Student: The target is urease accessory protein UreE from Alphaproteobacteria.

Target sequence: MMITLEFEARFLRRKRMLTDCGLPFIVDLPETVSLDAGDAFLLDDGRRVIVRAAAEPVVEIRHKNLAKIAWHIGNRHTPCEIRQDYLVIRRDHVLEDLLVRLGTTLAIAEAPFNPEGGAYGVGRTHGHAH

Starting minibinder: MRLVIVKEISIKELPNGLLLVKIRYRPRGEKEVKEFRAIFARDNLDGAYYEGSERNREIVEELLEIAREKVKKYLQ

Folding the sequences together gives this model.
């Protein structure tokens, strides 16, 4: 089974949810977790609900000195996806204005957003959803 | 030499002071006319937002340069 969630919806502790096909289940975790695409909830009956990242409004950021741009984004603690030739952030008017003024090129797009991972990793199985 | 044939180009000031350039173009060797839109800040023309269906990076870069030249002339 699958559930498709935008980035903000992937921070959960306790919530009633619906799979993509409409099956209800309850997430009831001991602590708030950040869900990555490919993570799964293990239901009490042994079924799995796999998380997919929904397409959402993002910008693709290009610049001749991408490392400098990534440093600026990091200073603002903004979740950032790192690709070979560009960076991705979710739409953020204040940061986008700064980036344009620094000479970046921003492509407006709808795409899954999978920021650089911290402690939560990719492909984890999260415990006990009902 | 050039990767696109420009059919139309226009520039418009937006209420927030940004500049919108629209380009109708045809990639060389293709039949379809496409649209490219770029938005520039007045204080640094290297920076832009852009949107369009074009996925070829060389064509996108050419369109951005064409748009920058339009903005430079407009701001003179």
């Amino acid at each position: 089974m699958m559930i498709t969630l935008e980035f903000e919806a992937r921070f959960l502790r306790r919530k009633r949810m619906l799979t993509d096909c409409g099956l209800p289940f309850i997430v009831d975790l001991p602590e708030t977790v950040s869900l990555d695409a490919g993570d799964a909830f293990l239901l009490d009956d042994g079924r799995r609900v796999i998380v997919r990242a929904a397409a959402e409004p993002v910008v693709e950021i290009r610049h001749k000195n991408l490392a400098k741009i990534a440093w600026h984004i990091g200073n603002r603690h903004t979740p950032c996806e790192i690709r070979q030739d560009y960076l991705v952030i979710r739409r953020d008017h204040v940061l986008e204005d700064l980036l344009v003024r620094l000479g970046t090129t921003l492509a407006i797009a709808e795409a899954p957003f999978n920021p650089e991972g911290g402690a939560y990793g990719v492909g984890r199985t999260h415990g006990h959803a009902h | 030499m050039r990767l696109v044939i420009v059919k139309e180009i226009s520039i418009k000031e937006l209420p927030n002071g940004l500049l919108l350039v629209k380009i109708r173009y045809r990639p060389r060797g293709e039949k379809e006319v496409k649209e490219f839109r770029a938005i520039f800040a007045r204080d640094n023309l290297d920076g832009a937002y852009y949107e369009g269906s074009e996925r070829n990076r060389e064509i996108v870069e050419e369109l951005l340069e064409i748009a920058r030249e339009k903005v430079k002339k407009y701001l003179q």

All structures and binding outcomes here are computed, and none has been measured experimentally.

Judge the R57I variant: does predicted binding to the target drop?

Tutor: Yes, it drops. Arg57, in the binder's first helix, lies against the target's Arg62 despite their like charges. With isoleucine, the binder has no reliable placement. A branched, hydrophobic side chain may suit this polar spot poorly. The starting design remains the incumbent.

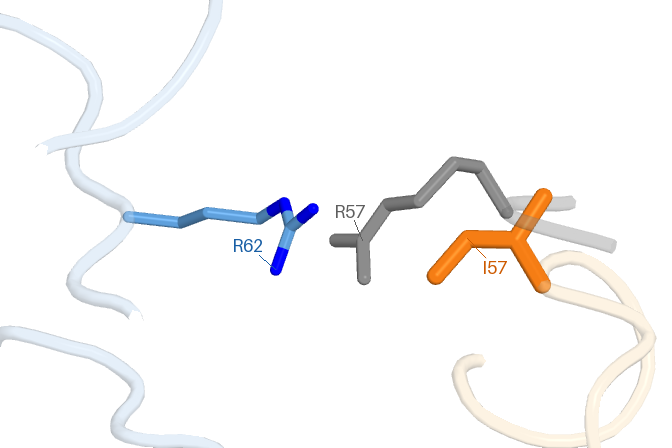
R57I beside the target's Arg62, with the old side chain gray, the new one orange and target residues blue. These views use one predicted model apiece and draw its polar contacts as dashes; the text goes by what most predictions agree on, which may be fewer bonds.

Student: Does the Y49V variant represent an improvement in predicted binding?

Tutor: Yes, an improvement. Tyr49, on the binder's fourth strand, rests against the target's Val100, Leu106 and Ile108. Valine gives up Val100 but keeps the other two, so an aliphatic side chain probably fits this hydrophobic patch better than a bulky ring. This becomes the incumbent.

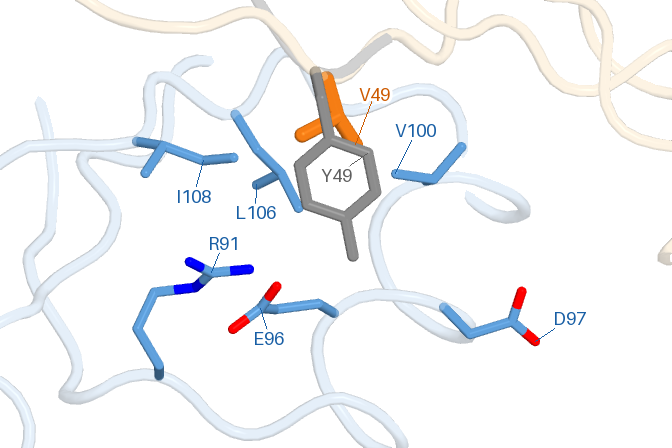
Y49V with target residues including Val100, Leu106 and Ile108.

Student: Is the G47L variant predicted to bind worse than the incumbent?

Tutor: Yes, far worse. The binder's Gly47, in the loop before that strand, only grazes the target's Val100, Gly103 and Thr104. Leucine leaves the complex without a dependable arrangement. Perhaps there is no room for a side chain, or the loop needs a backbone shape that favors glycine.

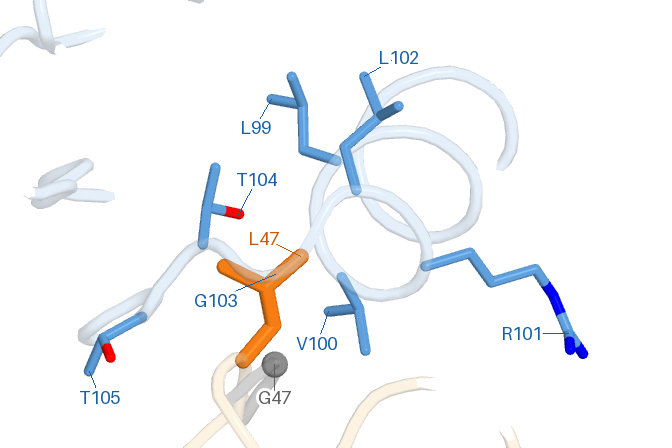
G47L laid onto the earlier design's pose, near the target's Val100, Gly103 and Thr104.

Student: Judge R57N: does modelled binding drop?

Tutor: No, it holds steady. Asparagine loses both the contact with the target's Arg62 and the repulsion from it. Those effects may cancel, or both may be minor. The incumbent keeps Arg57.

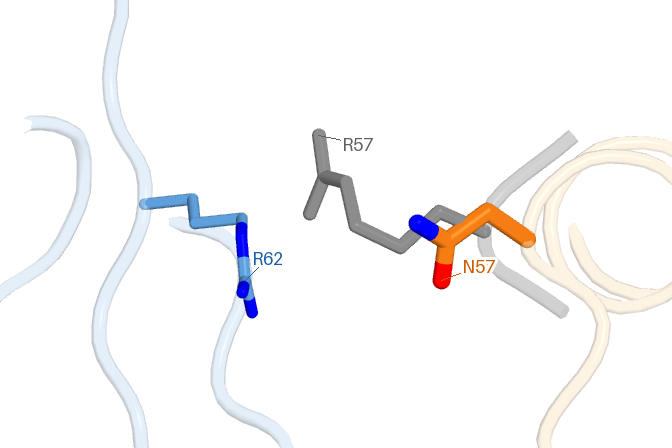
R57N near the target's Arg62.

Student: Does D46L improve predicted binding?

Tutor: No, it is a large regression. The binder's loop residue Asp46 sits against the target's Gly103, and with leucine no trustworthy binding position emerges. Aspartate often stabilizes turns, so leucine may disturb the loop, though that lone contact does not explain so large a loss.

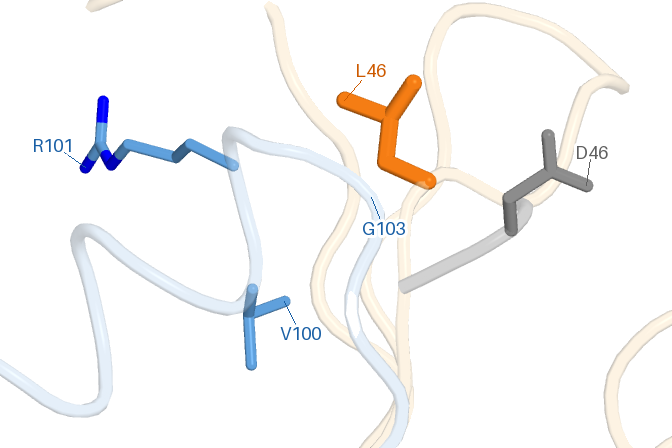
D46L with the target's Val100, Arg101 and Gly103.

Student: Is R57K worse than the incumbent in the predictions?

Tutor: No, they're comparable. Lysine keeps the charge but makes no lasting contact with the target. Elsewhere, the binder's Asn16 gains a backbone hydrogen bond to the target's Arg101, and the binder's Ala41 meets Val100 and Arg101, without net benefit. Position 57 seems to tolerate polar residues. Arg57 stays.

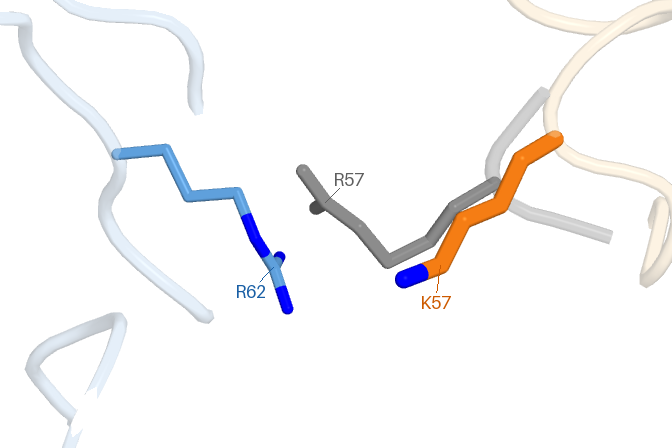
R57K near the target's Arg62.

Student: Judge A48K: does computed binding drop?

Tutor: No, it holds steady. The binder's Ala48 pairs its backbone with the target's Thr104 and Leu106, joining the fourth strand to a target strand. Lysine preserves this and adds a hydrogen bond and packing with Thr105, but the binder's Asp43 loses its salt bridge to the target's Arg101. Gain and loss may offset each other, and Ala48 stays.

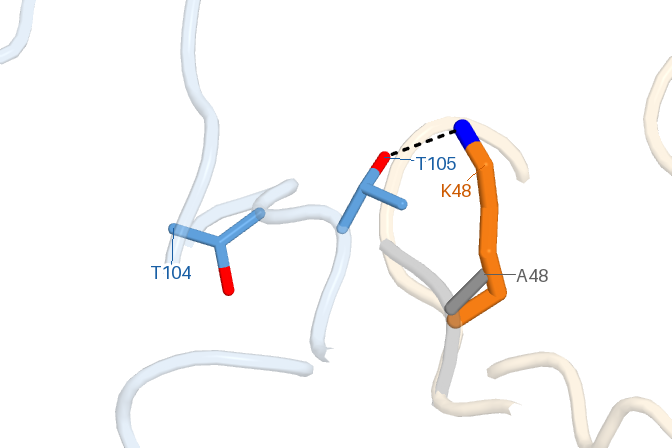
A48K with the target's Thr104 and Thr105.

Student: Does N16G+L18F represent an improvement in predicted binding?

Tutor: Yes, an improvement. The binder's loop residue Asn16 has no stable contact, whereas Gly16 makes a backbone hydrogen bond to the target's Arg101. On the binder's second strand, Leu18 only brushes Arg101, while Phe18 lies against both it and Asp97. The binder's Ala41 also meets Arg101. The broad ring plausibly covers this target helix better, and glycine may ease the loop's approach, but their contributions cannot be separated. Both enter the incumbent.

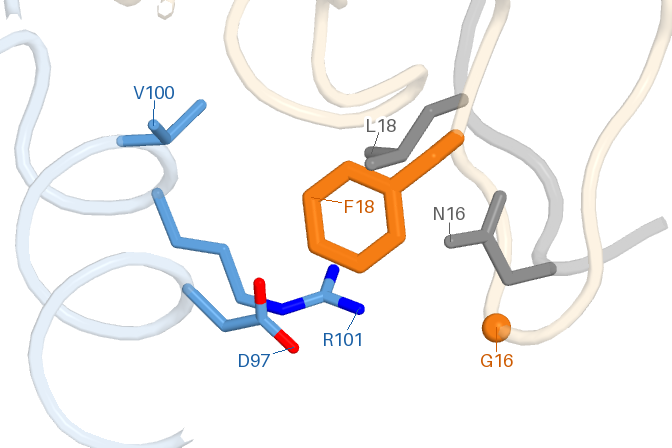
N16G+L18F with the target's Asp97, Val100 and Arg101.

Student: Is D46S+Y50I expected to bind worse than the incumbent?

Tutor: Yes, far worse. Tyr50, on the binder's fourth strand, covers the target's Thr105, Leu106 and Ala107, with backbone hydrogen bonds to Leu106 and Ile108. Isoleucine keeps the bonds but loses the packing with Leu106. Ser46 still skims the target's Gly103 but drops aspartate's faint touch on Thr105. The binder's Gly16 and Phe18 also lose their hold on the target helix. The binder may have shifted, and either replacement could be responsible.

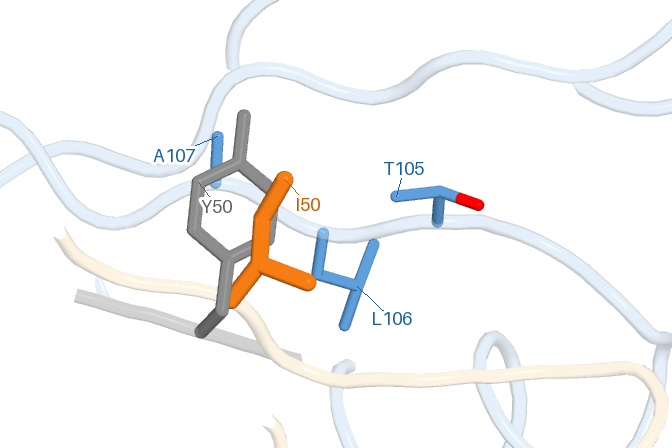
Y50I with the target's Thr105, Leu106 and Ala107.

Student: Judge A48E: does predicted binding drop?

Tutor: Yes, sharply. Alanine's backbone bonds to the target's Thr104 and Leu106 give way to an uncertain placement of the whole binder. Since lysine is tolerated, length alone is an unlikely cause. The negative charge may be unwelcome, perhaps because the target's Glu96 is in the vicinity.

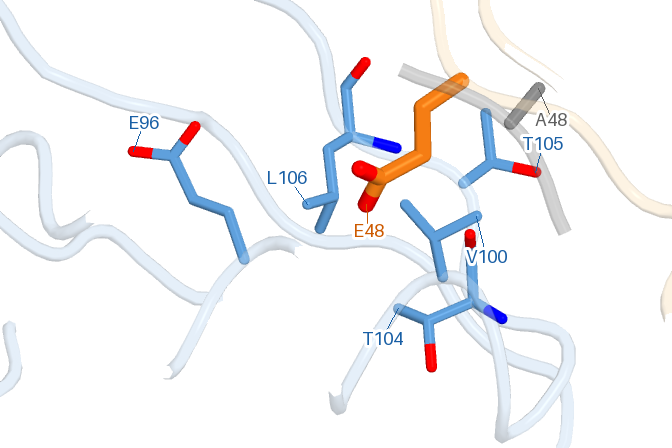
A48E laid onto the earlier design's pose, with target residues including Glu96, Thr104 and Leu106.

Student: Does V49L improve modelled binding?

Tutor: Yes, it does. Valine at this point touches the target's Val100, Leu106 and Ile108, and leucine only the last two, so the contacts alone don't explain the gain. Leucine's extra reach may fill the hydrophobic patch more snugly without the bulk of a ring. Leu49 joins the incumbent.

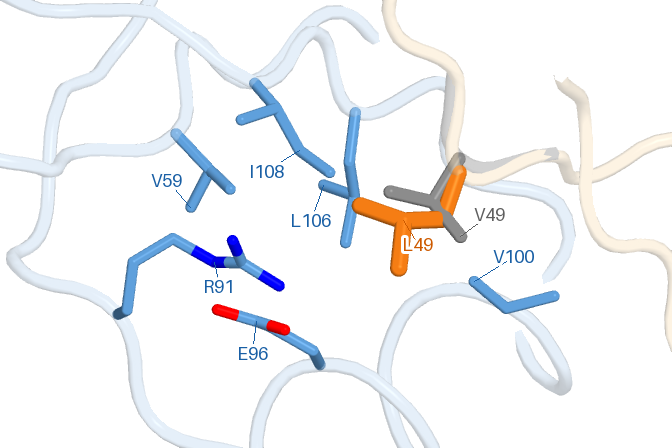
V49L with target residues including Val100, Leu106 and Ile108.

Student: Is G47M worse than the incumbent at predicted binding?

Tutor: Yes, far worse. Glycine's light approach to the target's Val100, Gly103 and Thr104 is again replaced by an unreliable docking. Methionine is unbranched and more flexible than leucine, so side-chain flexibility apparently cannot make up for losing glycine.

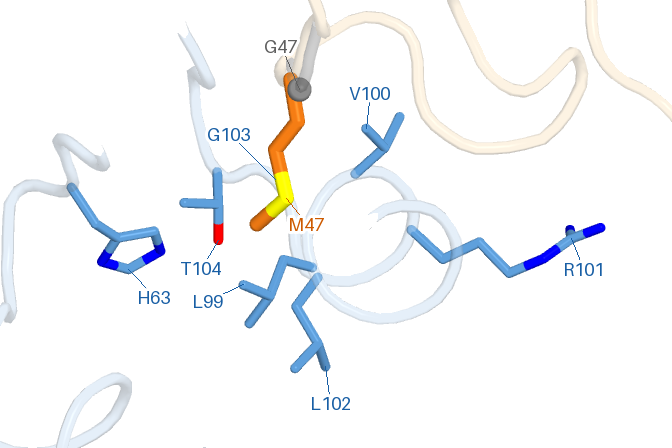
G47M laid onto the earlier design's pose, near the target's Val100, Gly103 and Thr104.

Student: Judge E51S: does computed binding drop?

Tutor: No, it holds steady. Glu51, on the binder's fourth strand, touches the target's Ile108, and serine does too. That hydrophobic neighbor seems to need neither glutamate's charge nor its length. The incumbent is unchanged.

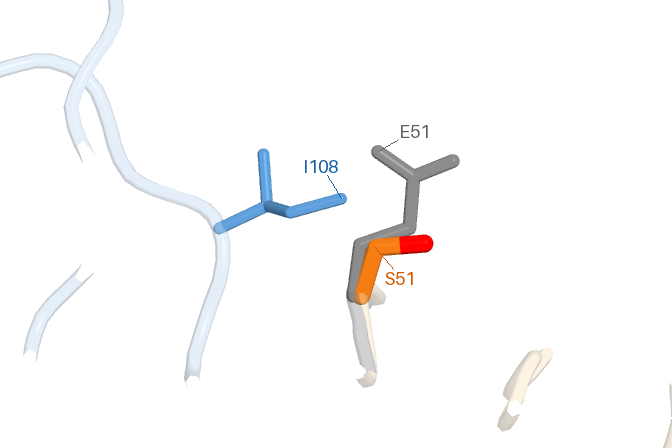
E51S beside the target's Ile108.

Student: Does D43E represent an improvement in predicted binding?

Tutor: No; it is neither better nor worse. The binder's loop residue Asp43 forms a salt bridge with the target's Arg101. Glutamate keeps it and adds some packing against that arginine. Either acid apparently reaches well enough, and Asp43 stays.

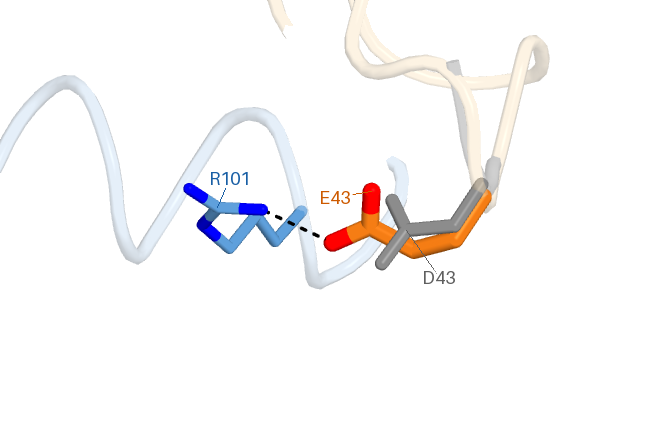
D43E beside the target's Arg101.

Student: Is A48S+L49W predicted to bind worse than the incumbent?

Tutor: Yes, far worse. Ser48 retains the backbone bonds to the target's Thr104 and Leu106. Trp49 keeps leucine's partners, Leu106 and Ile108, adds Glu96, Asp97 and Val100, and hydrogen-bonds to Glu96. However, the binder's Phe18 loses the target's Asp97 and Val100, and its Ala41 loses Arg101. The large ring may wedge the binder away from the helix, although serine's part is not isolated.

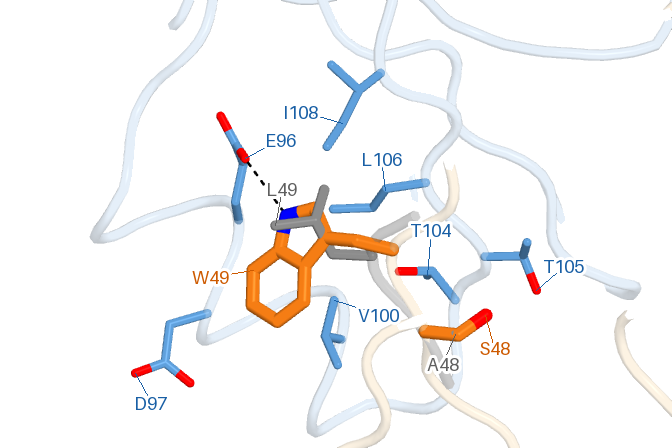
A48S+L49W with target residues including Glu96, Asp97, Val100 and Leu106.

Student: Judge F18W+E51I: does modelled binding drop?

Tutor: Yes, steeply. Trp18 meets the target's Asp97, Val100 and Arg101 just as phenylalanine does, and Ile51 keeps glutamate's contact with Ile108. Yet the binder's Tyr50 loses its packing against the target's Thr105 and Leu106. Added bulk at either site might disturb the paired strands, but the contacts don't reveal which.

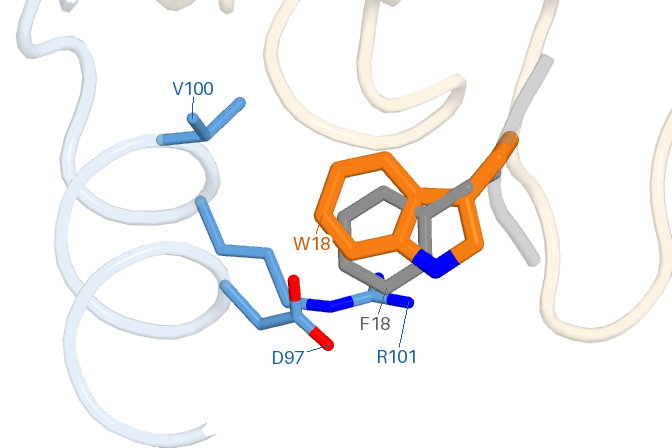
F18W with the target's Asp97, Val100 and Arg101.

Student: Does F18L+L45P improve predicted binding?

Tutor: No, it is a regression. Where Phe18 covers the target's Asp97, Val100 and Arg101, leucine only grazes Asp97 and Arg101. The binder's position 45 has no persistent target contact as either leucine or proline. Thinner coverage of the helix is a plausible cause, but proline could also distort its loop.

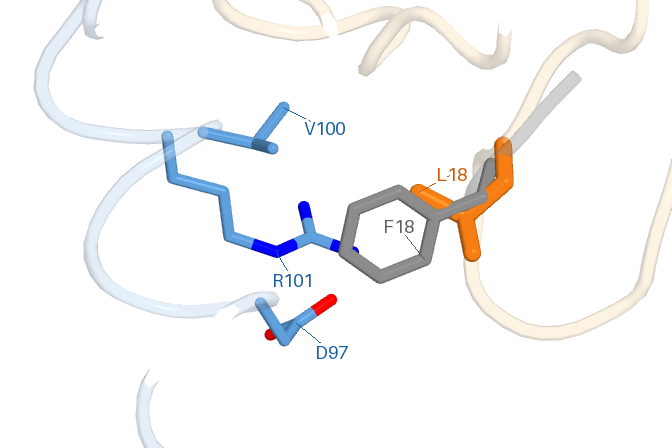
F18L with the target's Asp97, Val100 and Arg101.

Student: Is N44Y+G47T expected to bind worse than the incumbent?

Tutor: Yes, far worse. The binder's loop residue Asn44 hydrogen-bonds to the backbone of the target's Arg101, and Gly47 lies close to Val100, Gly103 and Thr104. With both replaced, no convincing complex forms. Losing glycine could suffice, given the earlier variants, so tyrosine's own effect is unknown.

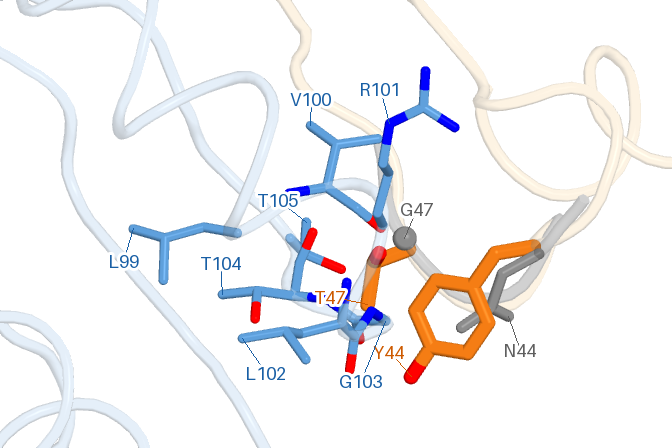
N44Y+G47T laid onto the earlier design's pose, with target residues including Val100, Arg101, Gly103 and Thr104.

Student: Judge F18A+G47A: does predicted binding drop?

Tutor: Yes, heavily, and the binder's position becomes uncertain. Ala18 removes the ring that covers the target's Asp97, Val100 and Arg101, while Ala47 adds a methyl group near Val100, Gly103 and Thr104. Either could be costly, so this does not establish whether alanine alone is tolerated at 47.

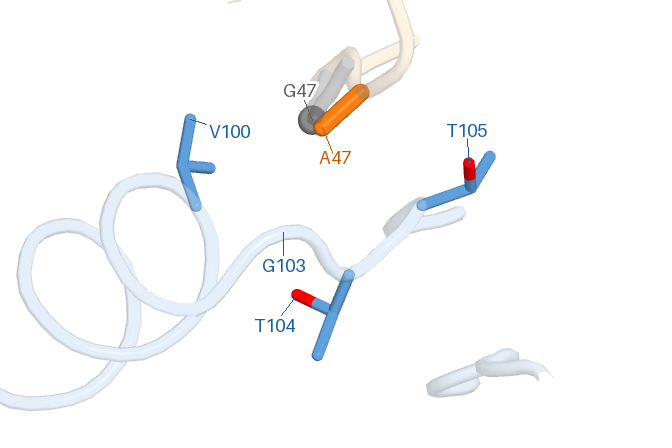
G47A with the target's Val100, Gly103, Thr104 and Thr105.

Student: Which design comes out best overall?

Tutor: The incumbent carrying N16G+L18F+Y49L, with position 49 reached by way of valine. It is predicted to bind far better than the starting design, and its modelled interface is confident.

Final sequence: MRLVIVKEISIKELPGGFLLVKIRYRPRGEKEVKEFRAIFARDNLDGALYEGSERNREIVEELLEIAREKVKKYLQ

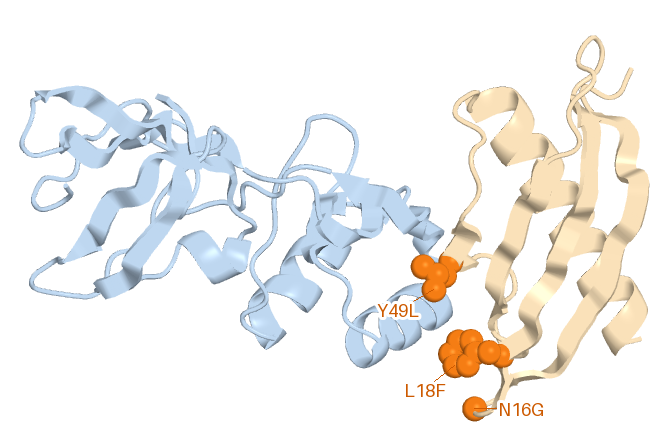
The whole final complex, with the target pale blue, the binder pale orange and side chains that differ from the start as orange spheres.

Student: What does this target want from a binder?

Tutor: The predictions favor a binder that pairs with the target's strand from Thr104 to Ile108 while covering the neighboring helix. The binder's Ala48 and Tyr50 supply the backbone hydrogen bonds, and Tyr50 also lies across the target's Thr105, Leu106 and Ala107. Between them, position 49 does best with a medium-sized aliphatic side chain against the target's Leu106 and Ile108: leucine beats valine, which beats tyrosine.

At the helix, the favored design sets Phe18 against the target's Asp97, Val100 and Arg101. That arginine also takes a backbone hydrogen bond from the binder's Gly16, packing from Ala41, a salt bridge from either acid at 43, and a hydrogen bond to its own backbone from Asn44. The binder's periphery is more forgiving, accepting serine at 51 and asparagine or lysine at 57, though without gain.

The predictions favor keeping the binder's Gly47 and Asp46, and avoiding glutamate at 48 and isoleucine at 57. Tryptophan at 18 or 49 is suspect, although each appears only alongside another replacement. Extra contacts at one position are no advantage if the binder loses its fit against the strand or the helix.